Today's target is a flavin reductase family protein from Variovorax sp. WS11.

Target, which may be one domain of the full protein: MSAVHDSKQFRGALSAFATGITVVTSRSSEGQDFGLTATSFNSVSLDPPMILWSLDRKSSNAEAFAKTGAFAVHVLASDQEHVCKQFSTKGIDRFAGLGCGRGYAEVPVIPGCAAVFECRIAHRYEGGDHVIMVGEVHSFTSGQKDPLVFYRGKICDPFLQPNA

Starting binder, a nanobody numbered straight along its chain: QVQLQESGGGLVQAGGSLRLSCAASGSISSIYVMGWYRQAPGKEREFVAAILTATSSLYADSVKGRFTISRDNAKNTVYLQMNSLKPEDTAVYYCAVDHVFRDYLVYWGQGTQVTVSS

Predicted complex (target, then binder):
Amino acid sequence: MSAVHDSKQFRGALSAFATGITVVTSRSSEGQDFGLTATSFNSVSLDPPMILWSLDRKSSNAEAFAKTGAFAVHVLASDQEHVCKQFSTKGIDRFAGLGCGRGYAEVPVIPGCAAVFECRIAHRYEGGDHVIMVGEVHSFTSGQKDPLVFYRGKICDPFLQPNA
Amino acid sequence: QVQLQESGGGLVQAGGSLRLSCAASGSISSIYVMGWYRQAPGKEREFVAAILTATSSLYADSVKGRFTISRDNAKNTVYLQMNSLKPEDTAVYYCAVDHVFRDYLVYWGQGTQVTVSS
């Protein structure tokens, strides 16, 4: 059957799937920290432990991710909208004031997240206008904080539900 | 596409105030950061302030305490209140909309001139 031709309607349909918001960080071979926001995180495997996310080929970070061997995926907590904003703002030091530490392969790690997955890159698969980044999880942490939730184009707080 | 309409620039004496506005129109099906950048003659465009939600704003060090960014989501409009203006603030001020998840999607206004006389 004919393919979807209206990208706005397609993105609308995709937005019905509730996700978290993640920040994916890495460190370039030249020692520069970088990162971006993403909603494409998903699990892949339990044995070995693997996750994925999709990198837009047009991303300003695409060349750096092509040359790195590791990344960390941060599931943002409900109190971390400021982290989402900071990694979405151009022309600033995106790591300033966040109290980042160093993790696997010297990748910057943002504290206070709902979860963090520190990975070596296992595969890069072509996915149209994206590259599917598959990471084998070297280590992870799990916080007890509620996650930041993204649904139908909006950051939501499902934990402040009105009485039904 | 997103279209941006800036207003509020002009000439002001040092120590004075101006309020810039930027209205965003068009269909936006995702979340974005609204912000202000400025470019003085002979310099690169630099970050001034950005806002994602009413409680989530960020400022360049050079403007902290003097400038306040705010947002009216019902009107898709961002404001920049500029107080205690200095001649060093003289620049063309640009409104920008940065897509949160597609980092290559940046929409720019045409700019509004702010001139601060000594």
């Amino acid at each position: 059957m004919s393919a979807v031709h209206d990208s706005k309607q397609f993105r609308g349909a995709l937005s019905a799937f509730a996700t978290g918001i993640t920040v994916v960080t890495s460190r370039s071979s030249e020692g520069q920290d970088f990162g971006l926001t993403a909603t494409s995180f998903n699990s892949v495997s339990l044995d070995p432990p693997m996750i994925l996310w999709s990198l837009d080929r047009k991303s300003s970070n695409a060349e750096a991710f092509a040359k790195t061997g590791a990344f960390a995926v941060h599931v943002l907590a409900s109190d971390q909208e400021h982290v989402c904003k900071q990694f979405s703002t151009k022309g600033i030091d995106r790591f300033a004031g966040l109290g980042c530490g160093r993790g696997y392969a010297e990748v910057p790690v943002i504290p206070g997240c709902a979860a963090v997955f520190e990975c070596r890159i296992a595969h890069r698969y072509e996915g149209g206008d994206h590259v599917i980044m598959v990471g084998e999880v070297h280590s992870f942490t799990s916080g007890q904080k509620d996650p930041l939730v993204f649904y139908r184009g909006k950051i939501c707080d499902p934990f402040l539900q009105p009485n039904a | 596409q997103v279209q941006l309409q800036e207003s509020g620039g002009g000439l002001v004496q040092a120590g004075g105030s101006l309020r810039l506005s930027c209205a965003a129109s068009g269909s936006i099906s995702s979340i974005y950061v609204m912000g202000w950048y400025r470019q003085a003659p002979g310099k690169e465009r630099e970050f001034v302030a950005a806002i994602l939600t009413a409680t989530s704003s960020l400022y360049a060090d050079s403007v902290k305490g003097r400038f306040t960014i705010s947002r009216d989501n019902a009107k898709n409009t961002v404001y920049l209140q500029m107080n205690s203006l200095k001649p060093e603030d003289t620049a063309v001020y640009y409104c920008a909309v940065d897509h949160v998840f597609r980092d290559y999607l940046v929409y720019w206004g045409q700019g509004t001139q702010v001139t601060v006389s000594s």

Everything that follows, complexes and verdicts alike, is computed from models of target and binder; nothing has been measured.

### Tyrosine in place of Val33

Our first mutant puts tyrosine in place of Val33, in the binder's CDR1. If this edit goes ahead, the template is predicted to remain the better binder of the target. In the template, Val33 is a small, greasy contact against the target's Lys85 and Ser88. With tyrosine there, the model never settles on a trustworthy arrangement, so we can't say what the new ring touches. My inference is size: tyrosine is far bulkier than valine, and the space may not take it. The template stays as it is.

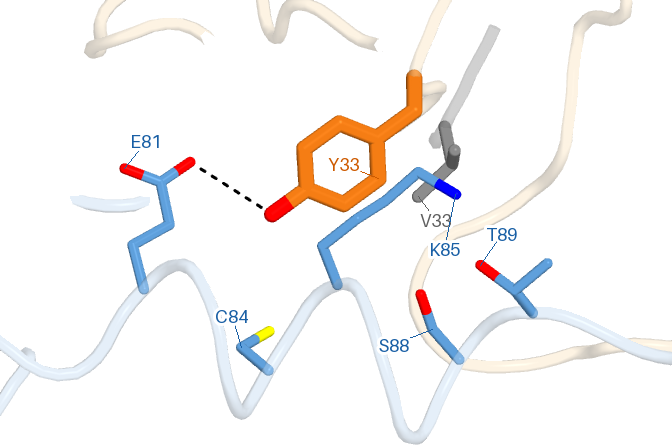
Tyrosine in place of the binder's Val33, with the old side chain in gray, the new one in orange and target residues, including Lys85 and Ser88, in blue. In every panel, a dashed line is a polar contact in that particular model; only those that persist from model to model count as bonds in the text.

### Serine in place of Asp103

Next, serine in place of Asp103, in CDR3. Against the target, this edit makes for a much worse binder, by prediction. Look at what Asp103 does in the template: its side chain hydrogen-bonds to the target's Ser59 and Ser60, and its backbone bonds to the target's Lys90. The serine mutant gives no reliable pose, so the fate of those bonds is unknown. Serine is shorter and carries no charge, which probably makes it a poor stand-in for the acid. We keep the template.

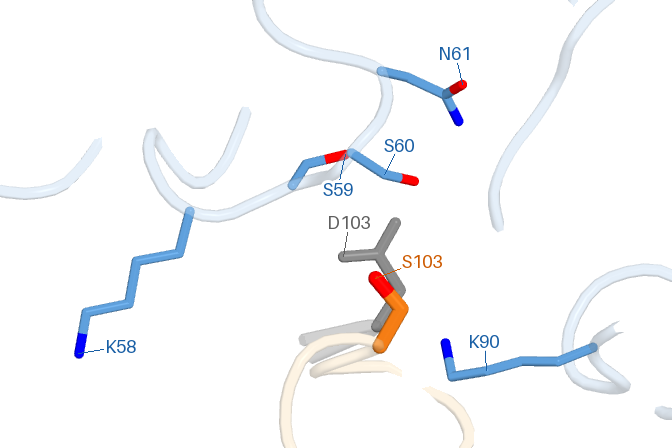
Serine in place of the binder's Asp103, drawn with target residues Ser59, Ser60 and Lys90 among others.

### Tryptophan in place of Phe101

Staying in CDR3, we put tryptophan in place of Phe101. If tested, this mutant should come out behind the template, the model predicts. Phe101 is a busy residue: its ring lies against the target's Ile21, Thr37, Ala38, Thr39 and Phe150. Tryptophan is also aromatic, but larger, and the modelled complex becomes unreliable. Perhaps the site is already well filled by phenylalanine and has no room for the extra bulk. The edit is dropped.

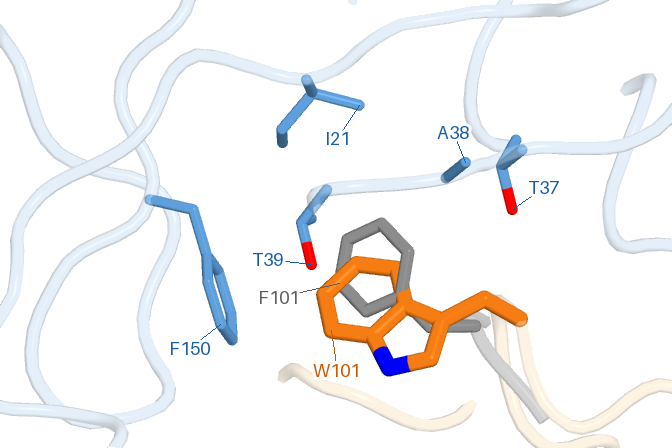
Tryptophan in place of the binder's Phe101, drawn with target residues Ile21, Thr37, Ala38, Thr39 and Phe150.

### Histidine in place of Leu52

Now to CDR2, with histidine in place of Leu52. Scored; verdict: a predicted loss. Leu52 nestles against the target's Cys84 and Lys85, and histidine keeps only the Lys85 contact. The whole pose shifts too. Binder residue Ile31 lets go of the target's Phe150 and Ile155, and Val100 loses its backbone hydrogen bond to Thr37. New contacts do appear, such as Leu58 on Thr89 and Phe101 on Cys84, but they don't seem to compensate. Histidine is more polar than leucine, which may suit this spot less well. The template stands.

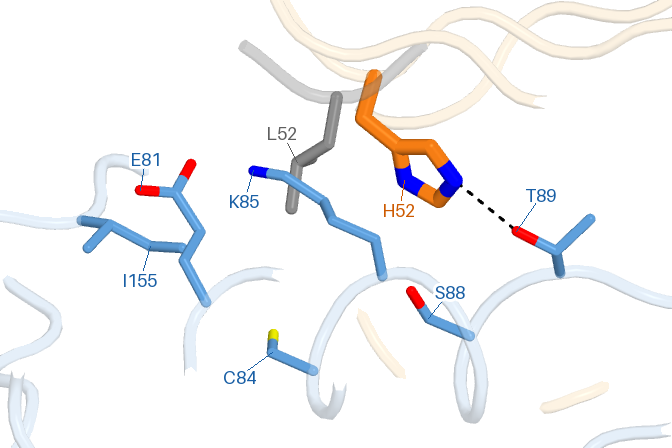
Histidine in place of the binder's Leu52, drawn with target residues including Cys84, Lys85 and Thr89.

### Lysine in place of Ser30, phenylalanine in place of Ile31, valine in place of Ile51

Here three edits arrive together: lysine in place of Ser30 and phenylalanine in place of Ile31, both in CDR1, and valine in place of Ile51 in CDR2. Carrying them, the binder is predicted to be about unchanged in binding relative to the template. Ser30 only grazes the target's Phe150 and Gly153, and lysine holds no lasting contact. Phe31 covers the same Phe150 and Ile155 that Ile31 did, plausibly because both side chains are large and apolar. Val51, like Ile51, just brushes Lys85. With no gain to bank, none of the three is carried forward.

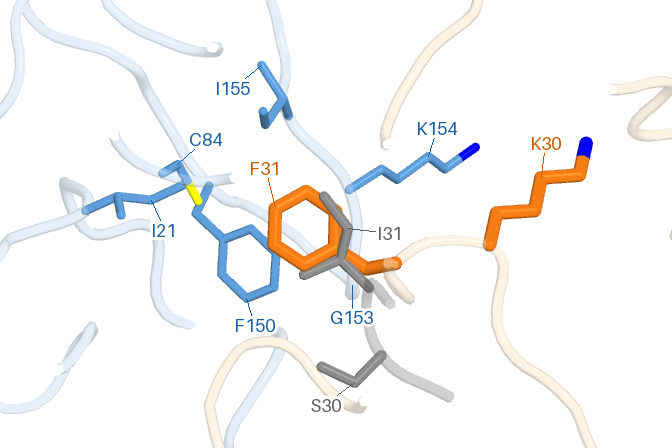
Phenylalanine in place of the binder's Ile31 and lysine in place of Ser30, drawn with target residues including Phe150, Gly153 and Ile155.

### Phenylalanine in place of Leu58

Back in CDR2, phenylalanine goes in place of Leu58. Scoring this edit suggests poorer binding to the target. That is not obvious from the position itself, because Phe58 touches the same two target residues as Leu58, Lys85 and Ile92. The changes are next door: Ile31 loses Ile155 and Leu52 loses Cys84, while Ser56 picks up Glu81. Perhaps the larger ring disturbs its neighbors, though the contacts don't prove it. The template is kept.

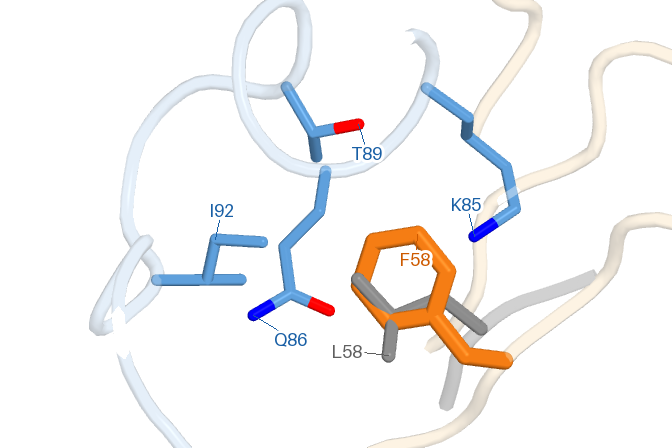
Phenylalanine in place of the binder's Leu58, drawn with target residues Lys85, Gln86, Thr89 and Ile92.

### Phenylalanine in place of Leu52, serine in place of Asp98, leucine in place of Asp103

Another triple: phenylalanine in place of Leu52 in CDR2, with serine in place of Asp98 and leucine in place of Asp103, both in CDR3. If these go ahead, the template is predicted to be by far the better binder. The mutant has no dependable pose, so its contacts can't be read. In the template, Leu52 sits on Cys84 and Lys85, Asp98 skims Ser88, Thr89 and Lys90, and Asp103 makes its hydrogen bonds. Leucine cannot replace Asp103's charge or side-chain hydrogen bonds, a likely contributor, but three edits at once leave the blame undivided. All three are dropped.

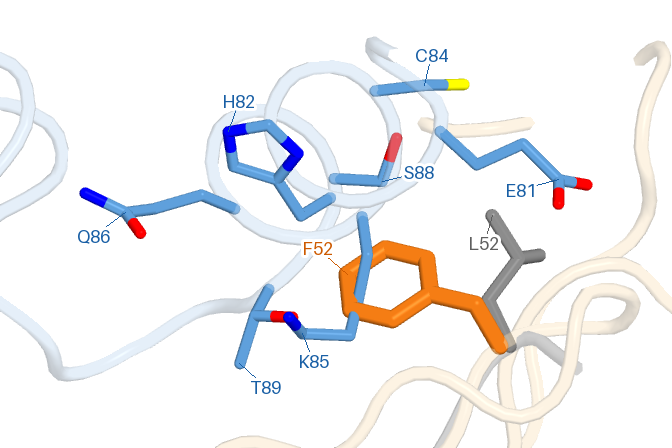
Phenylalanine in place of the binder's Leu52, laid onto the earlier design's pose, with target residues including Cys84 and Lys85.

### Glutamate in place of Leu58

We return to position 58, this time with glutamate in place of the leucine. Against the target, this edit makes for a better binder, by prediction. Yet Glu58 holds no stable contact of its own, and the Leu58 contacts with Lys85 and Ile92 go. Elsewhere, Ser30 gains a backbone hydrogen bond to Lys85 and a side-chain one to the backbone of Ile155, and Phe47 reaches Gly91. Some other contacts of Ile31, Val33 and Leu52 are lost. A negative charge in the neighborhood of Lys85 may help, but that is a guess. Glu58 joins the template.

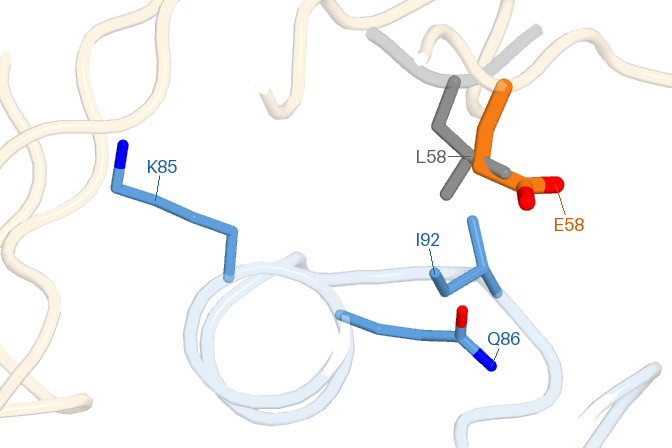
Glutamate in place of the binder's Leu58, drawn with target residues Lys85, Gln86 and Ile92.

### Proline in place of Ser30, leucine in place of Tyr32, lysine in place of Leu52

On the new template, we try proline in place of Ser30 and leucine in place of Tyr32, both in CDR1, plus lysine in place of Leu52 in CDR2. If tested, this mutant should come out far behind the template, the model predicts. Ser30 now bonds to Lys85 and Ile155, Tyr32 merely grazes Lys85, and Leu52 covers Lys85 and Gln86 while its backbone bonds to Lys85. The mutant's pose is too uncertain to show what survives. Lysine at 52 would bring a positive charge toward the target's own Lys85, a plausible problem, but no single edit can be blamed. The template is unchanged.

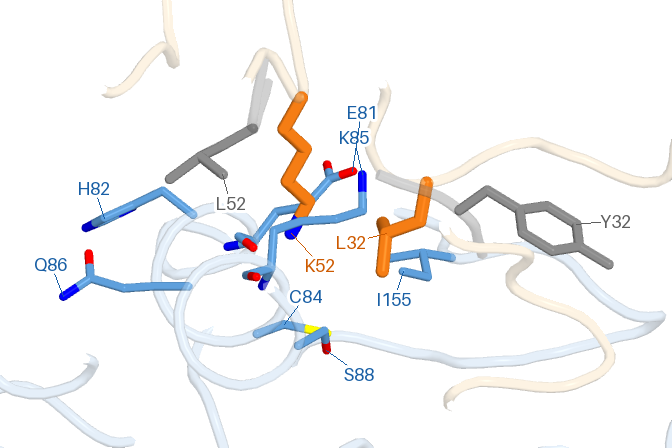
Lysine in place of the binder's Leu52 and leucine in place of Tyr32, laid onto the earlier design's pose, with target residues including Lys85 and Gln86.

### Phenylalanine in place of Tyr32

Now a single edit in CDR1: phenylalanine in place of Tyr32. Scored; verdict: neutral, as a prediction. The tyrosine only skims the target's Lys85, and the phenylalanine does the same. The two differ by one hydroxyl group, and at such a marginal contact its loss probably costs little. The template keeps its tyrosine.

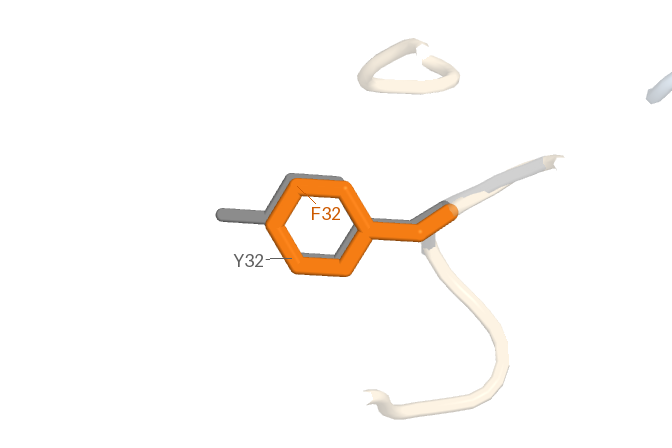
Phenylalanine in place of the binder's Tyr32, with no target residue close enough to be drawn.

### Glycine in place of Asp103

Back to CDR3, and glycine in place of Asp103. Carrying this edit, the binder is predicted to be severely impaired in binding relative to the template. This time the pose is readable. The backbone hydrogen bond to the target's Lys90 survives, but the side-chain bonds to Ser60 are gone, since glycine has no side chain to make them. That suggests the acid itself matters here, beyond the backbone's contribution. Asp103 stays.

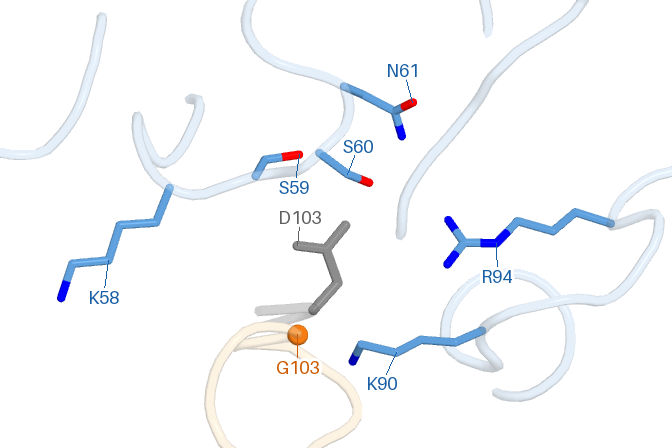
Glycine in place of the binder's Asp103, drawn with target residues including Ser60, Lys90 and Arg94.

### Glutamine in place of Asp98

At the start of CDR3, glutamine goes in place of Asp98. Scoring this edit suggests better binding to the target. Asp98 only skims Ser88, Thr89 and Lys90. Gln98 settles against Thr89 and Lys90, and its side chain hydrogen-bonds to the backbone of Lys90. Its longer, polar side chain is a reasonable explanation. Nearby, Asp103 gains a salt bridge with the target's Arg94 but loses its backbone bond to Lys90, and Trp108 replaces Val106 as a contact for Lys90. Gln98 joins Glu58 in the template.

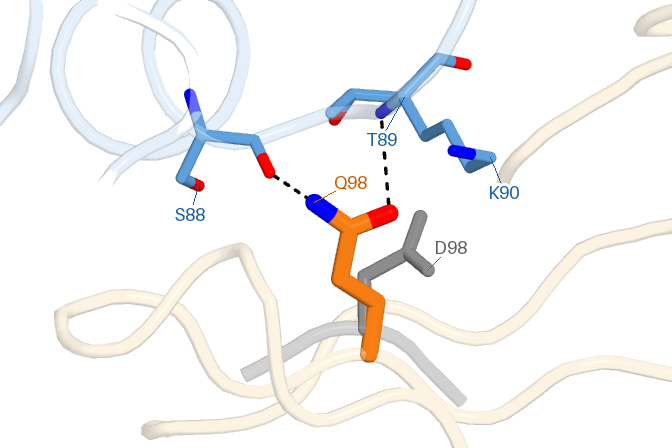
Glutamine in place of the binder's Asp98, drawn with target residues Ser88, Thr89 and Lys90.

### Asparagine in place of Ser56

In CDR2, asparagine goes in place of Ser56. If this goes ahead, the template should be roughly matched as a binder, the model predicts. Ser56 scarcely meets the target's His82, while the larger asparagine makes proper contact with it. In exchange, Gln98 loses its contact with Thr89. One small gain and one small loss may simply cancel. Ser56 stays in the template.

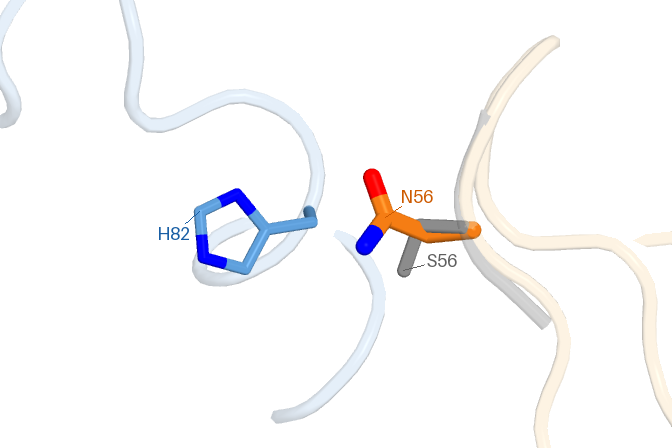
Asparagine in place of the binder's Ser56, drawn with target residue His82.

### Threonine in place of Leu52

Position 52 again, now with threonine in place of the leucine. Against the target, this edit makes for a far worse binder, by prediction. Thr52 still touches Lys85, but the contact with Gln86 and the backbone hydrogen bond to Lys85 both disappear. Farther off, Trp108 loses Lys90. Threonine is smaller and more polar than leucine, so it likely covers this surface less well. Leu52 remains.

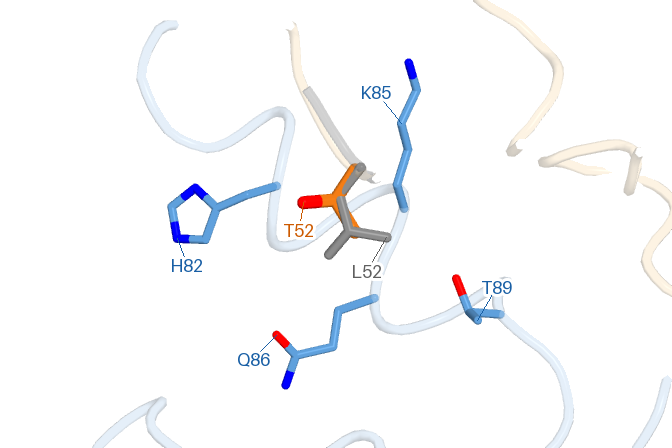
Threonine in place of the binder's Leu52, drawn with target residues His82, Lys85, Gln86 and Thr89.

### Aspartate in place of Ser30, leucine in place of Ala50, valine in place of Thr53

Three edits once more: aspartate in place of Ser30 in CDR1, with leucine in place of Ala50 and valine in place of Thr53, both in CDR2. If tested, this mutant should come out far behind the template, the model predicts. Leu50 actually gains contact with Thr89 and Ile92, and Val53 keeps Glu81 and His82. Asp30 retains its bond to the backbone of Ile155, but the backbone bond to Lys85 is lost, and the new acid lies near the target's Glu81. Like charges repel, so that is one suspect, but the trio can't be untangled. None is carried forward.

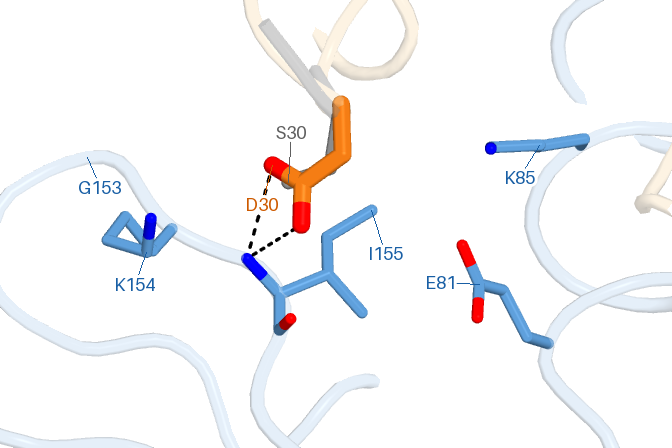
Aspartate in place of the binder's Ser30, drawn with target residues including Glu81, Lys85 and Ile155.

### Isoleucine in place of Val33, leucine in place of Glu58, glutamate in place of Asp103

This mutant combines isoleucine in place of Val33 in CDR1, leucine in place of Glu58 in CDR2, which restores the original residue, and glutamate in place of Asp103 in CDR3. Scored; verdict: a predicted gain. Ile33 touches Ser88 as well as Lys85. Leu58, like Glu58, has only light contact. Glu103 keeps the bonds to Ser60 and the salt bridge with Arg94, and adds a hydrogen bond to Ser59; its longer acidic side chain may help there. Tyr104 does lose its hydrogen bond to Asp56. The gain belongs to the trio, not to any one member. All three enter the template.

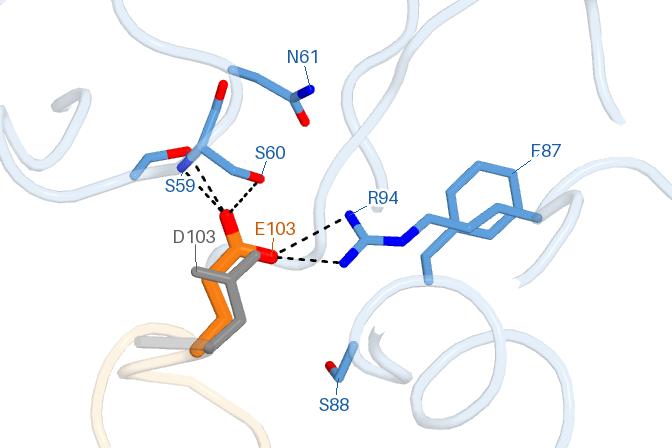
Glutamate in place of the binder's Asp103, drawn with target residues including Ser59, Ser60 and Arg94.

### Glutamine in place of Phe101

One more visit to CDR3, with glutamine in place of Phe101. Carrying this edit, the binder is predicted to be severely impaired in binding relative to the template. Phe101 rests against Ile21, Thr37, Thr39, Phe150 and Ile155 of the target. With glutamine, no trustworthy pose emerges. Swapping an apolar ring for a polar amide probably sacrifices much of that greasy contact. Phe101 stays.

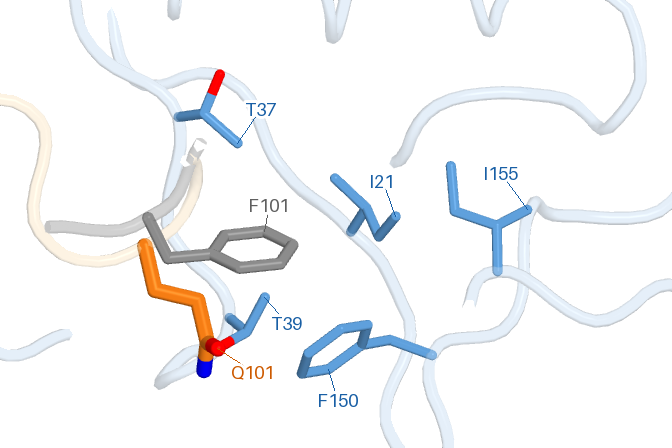
Glutamine in place of the binder's Phe101, drawn with target residues Ile21, Thr37, Thr39, Phe150 and Ile155.

### What this target wants

That was the last mutant, so the template now is the overall best: the starting nanobody with Ile33, Gln98 and Glu103. It is predicted to bind far better than the start, in a confidently modelled pose.

Final design: QVQLQESGGGLVQAGGSLRLSCAASGSISSIYIMGWYRQAPGKEREFVAAILTATSSLYADSVKGRFTISRDNAKNTVYLQMNSLKPEDTAVYYCAVQHVFREYLVYWGQGTQVTVSS

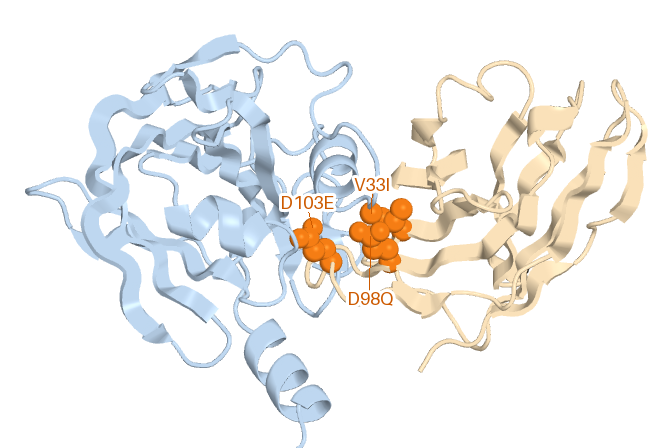
The whole final complex, with the target in pale blue, the binder in pale orange and the side chains that differ from the start as orange spheres.

So what do the predictions favor? First, an acid at 103, facing the target's Ser59, Ser60 and Arg94. Serine and glycine each fare far worse there, and leucine sits in a failed trio. Glutamate arrives in a winning trio, so its edge over aspartate is not isolated.

Second, phenylalanine at 101, against the apolar patch around Ile21 and Phe150. Both the larger tryptophan and the polar glutamine lose.

Third, leucine at 52, over Lys85 and its neighbors. Histidine and threonine lose on their own; phenylalanine and lysine appear only in failed trios.

At 98, choose glutamine over aspartate, for its reach to Thr89 and Lys90. At 33, keep a compact aliphatic residue: tyrosine loses, while isoleucine is supported only as part of a trio. Position 58 is unsettled. Phenylalanine loses and glutamate wins alone, yet leucine returns within a winning trio.

Tyr32 and Ser56 tolerate the single swaps tried, so they offer little leverage. Around Ser30, be wary of proline and aspartate, though both were seen only in company. Above all, avoid removing the acid at 103, the aromatic ring at 101 or the leucine at 52.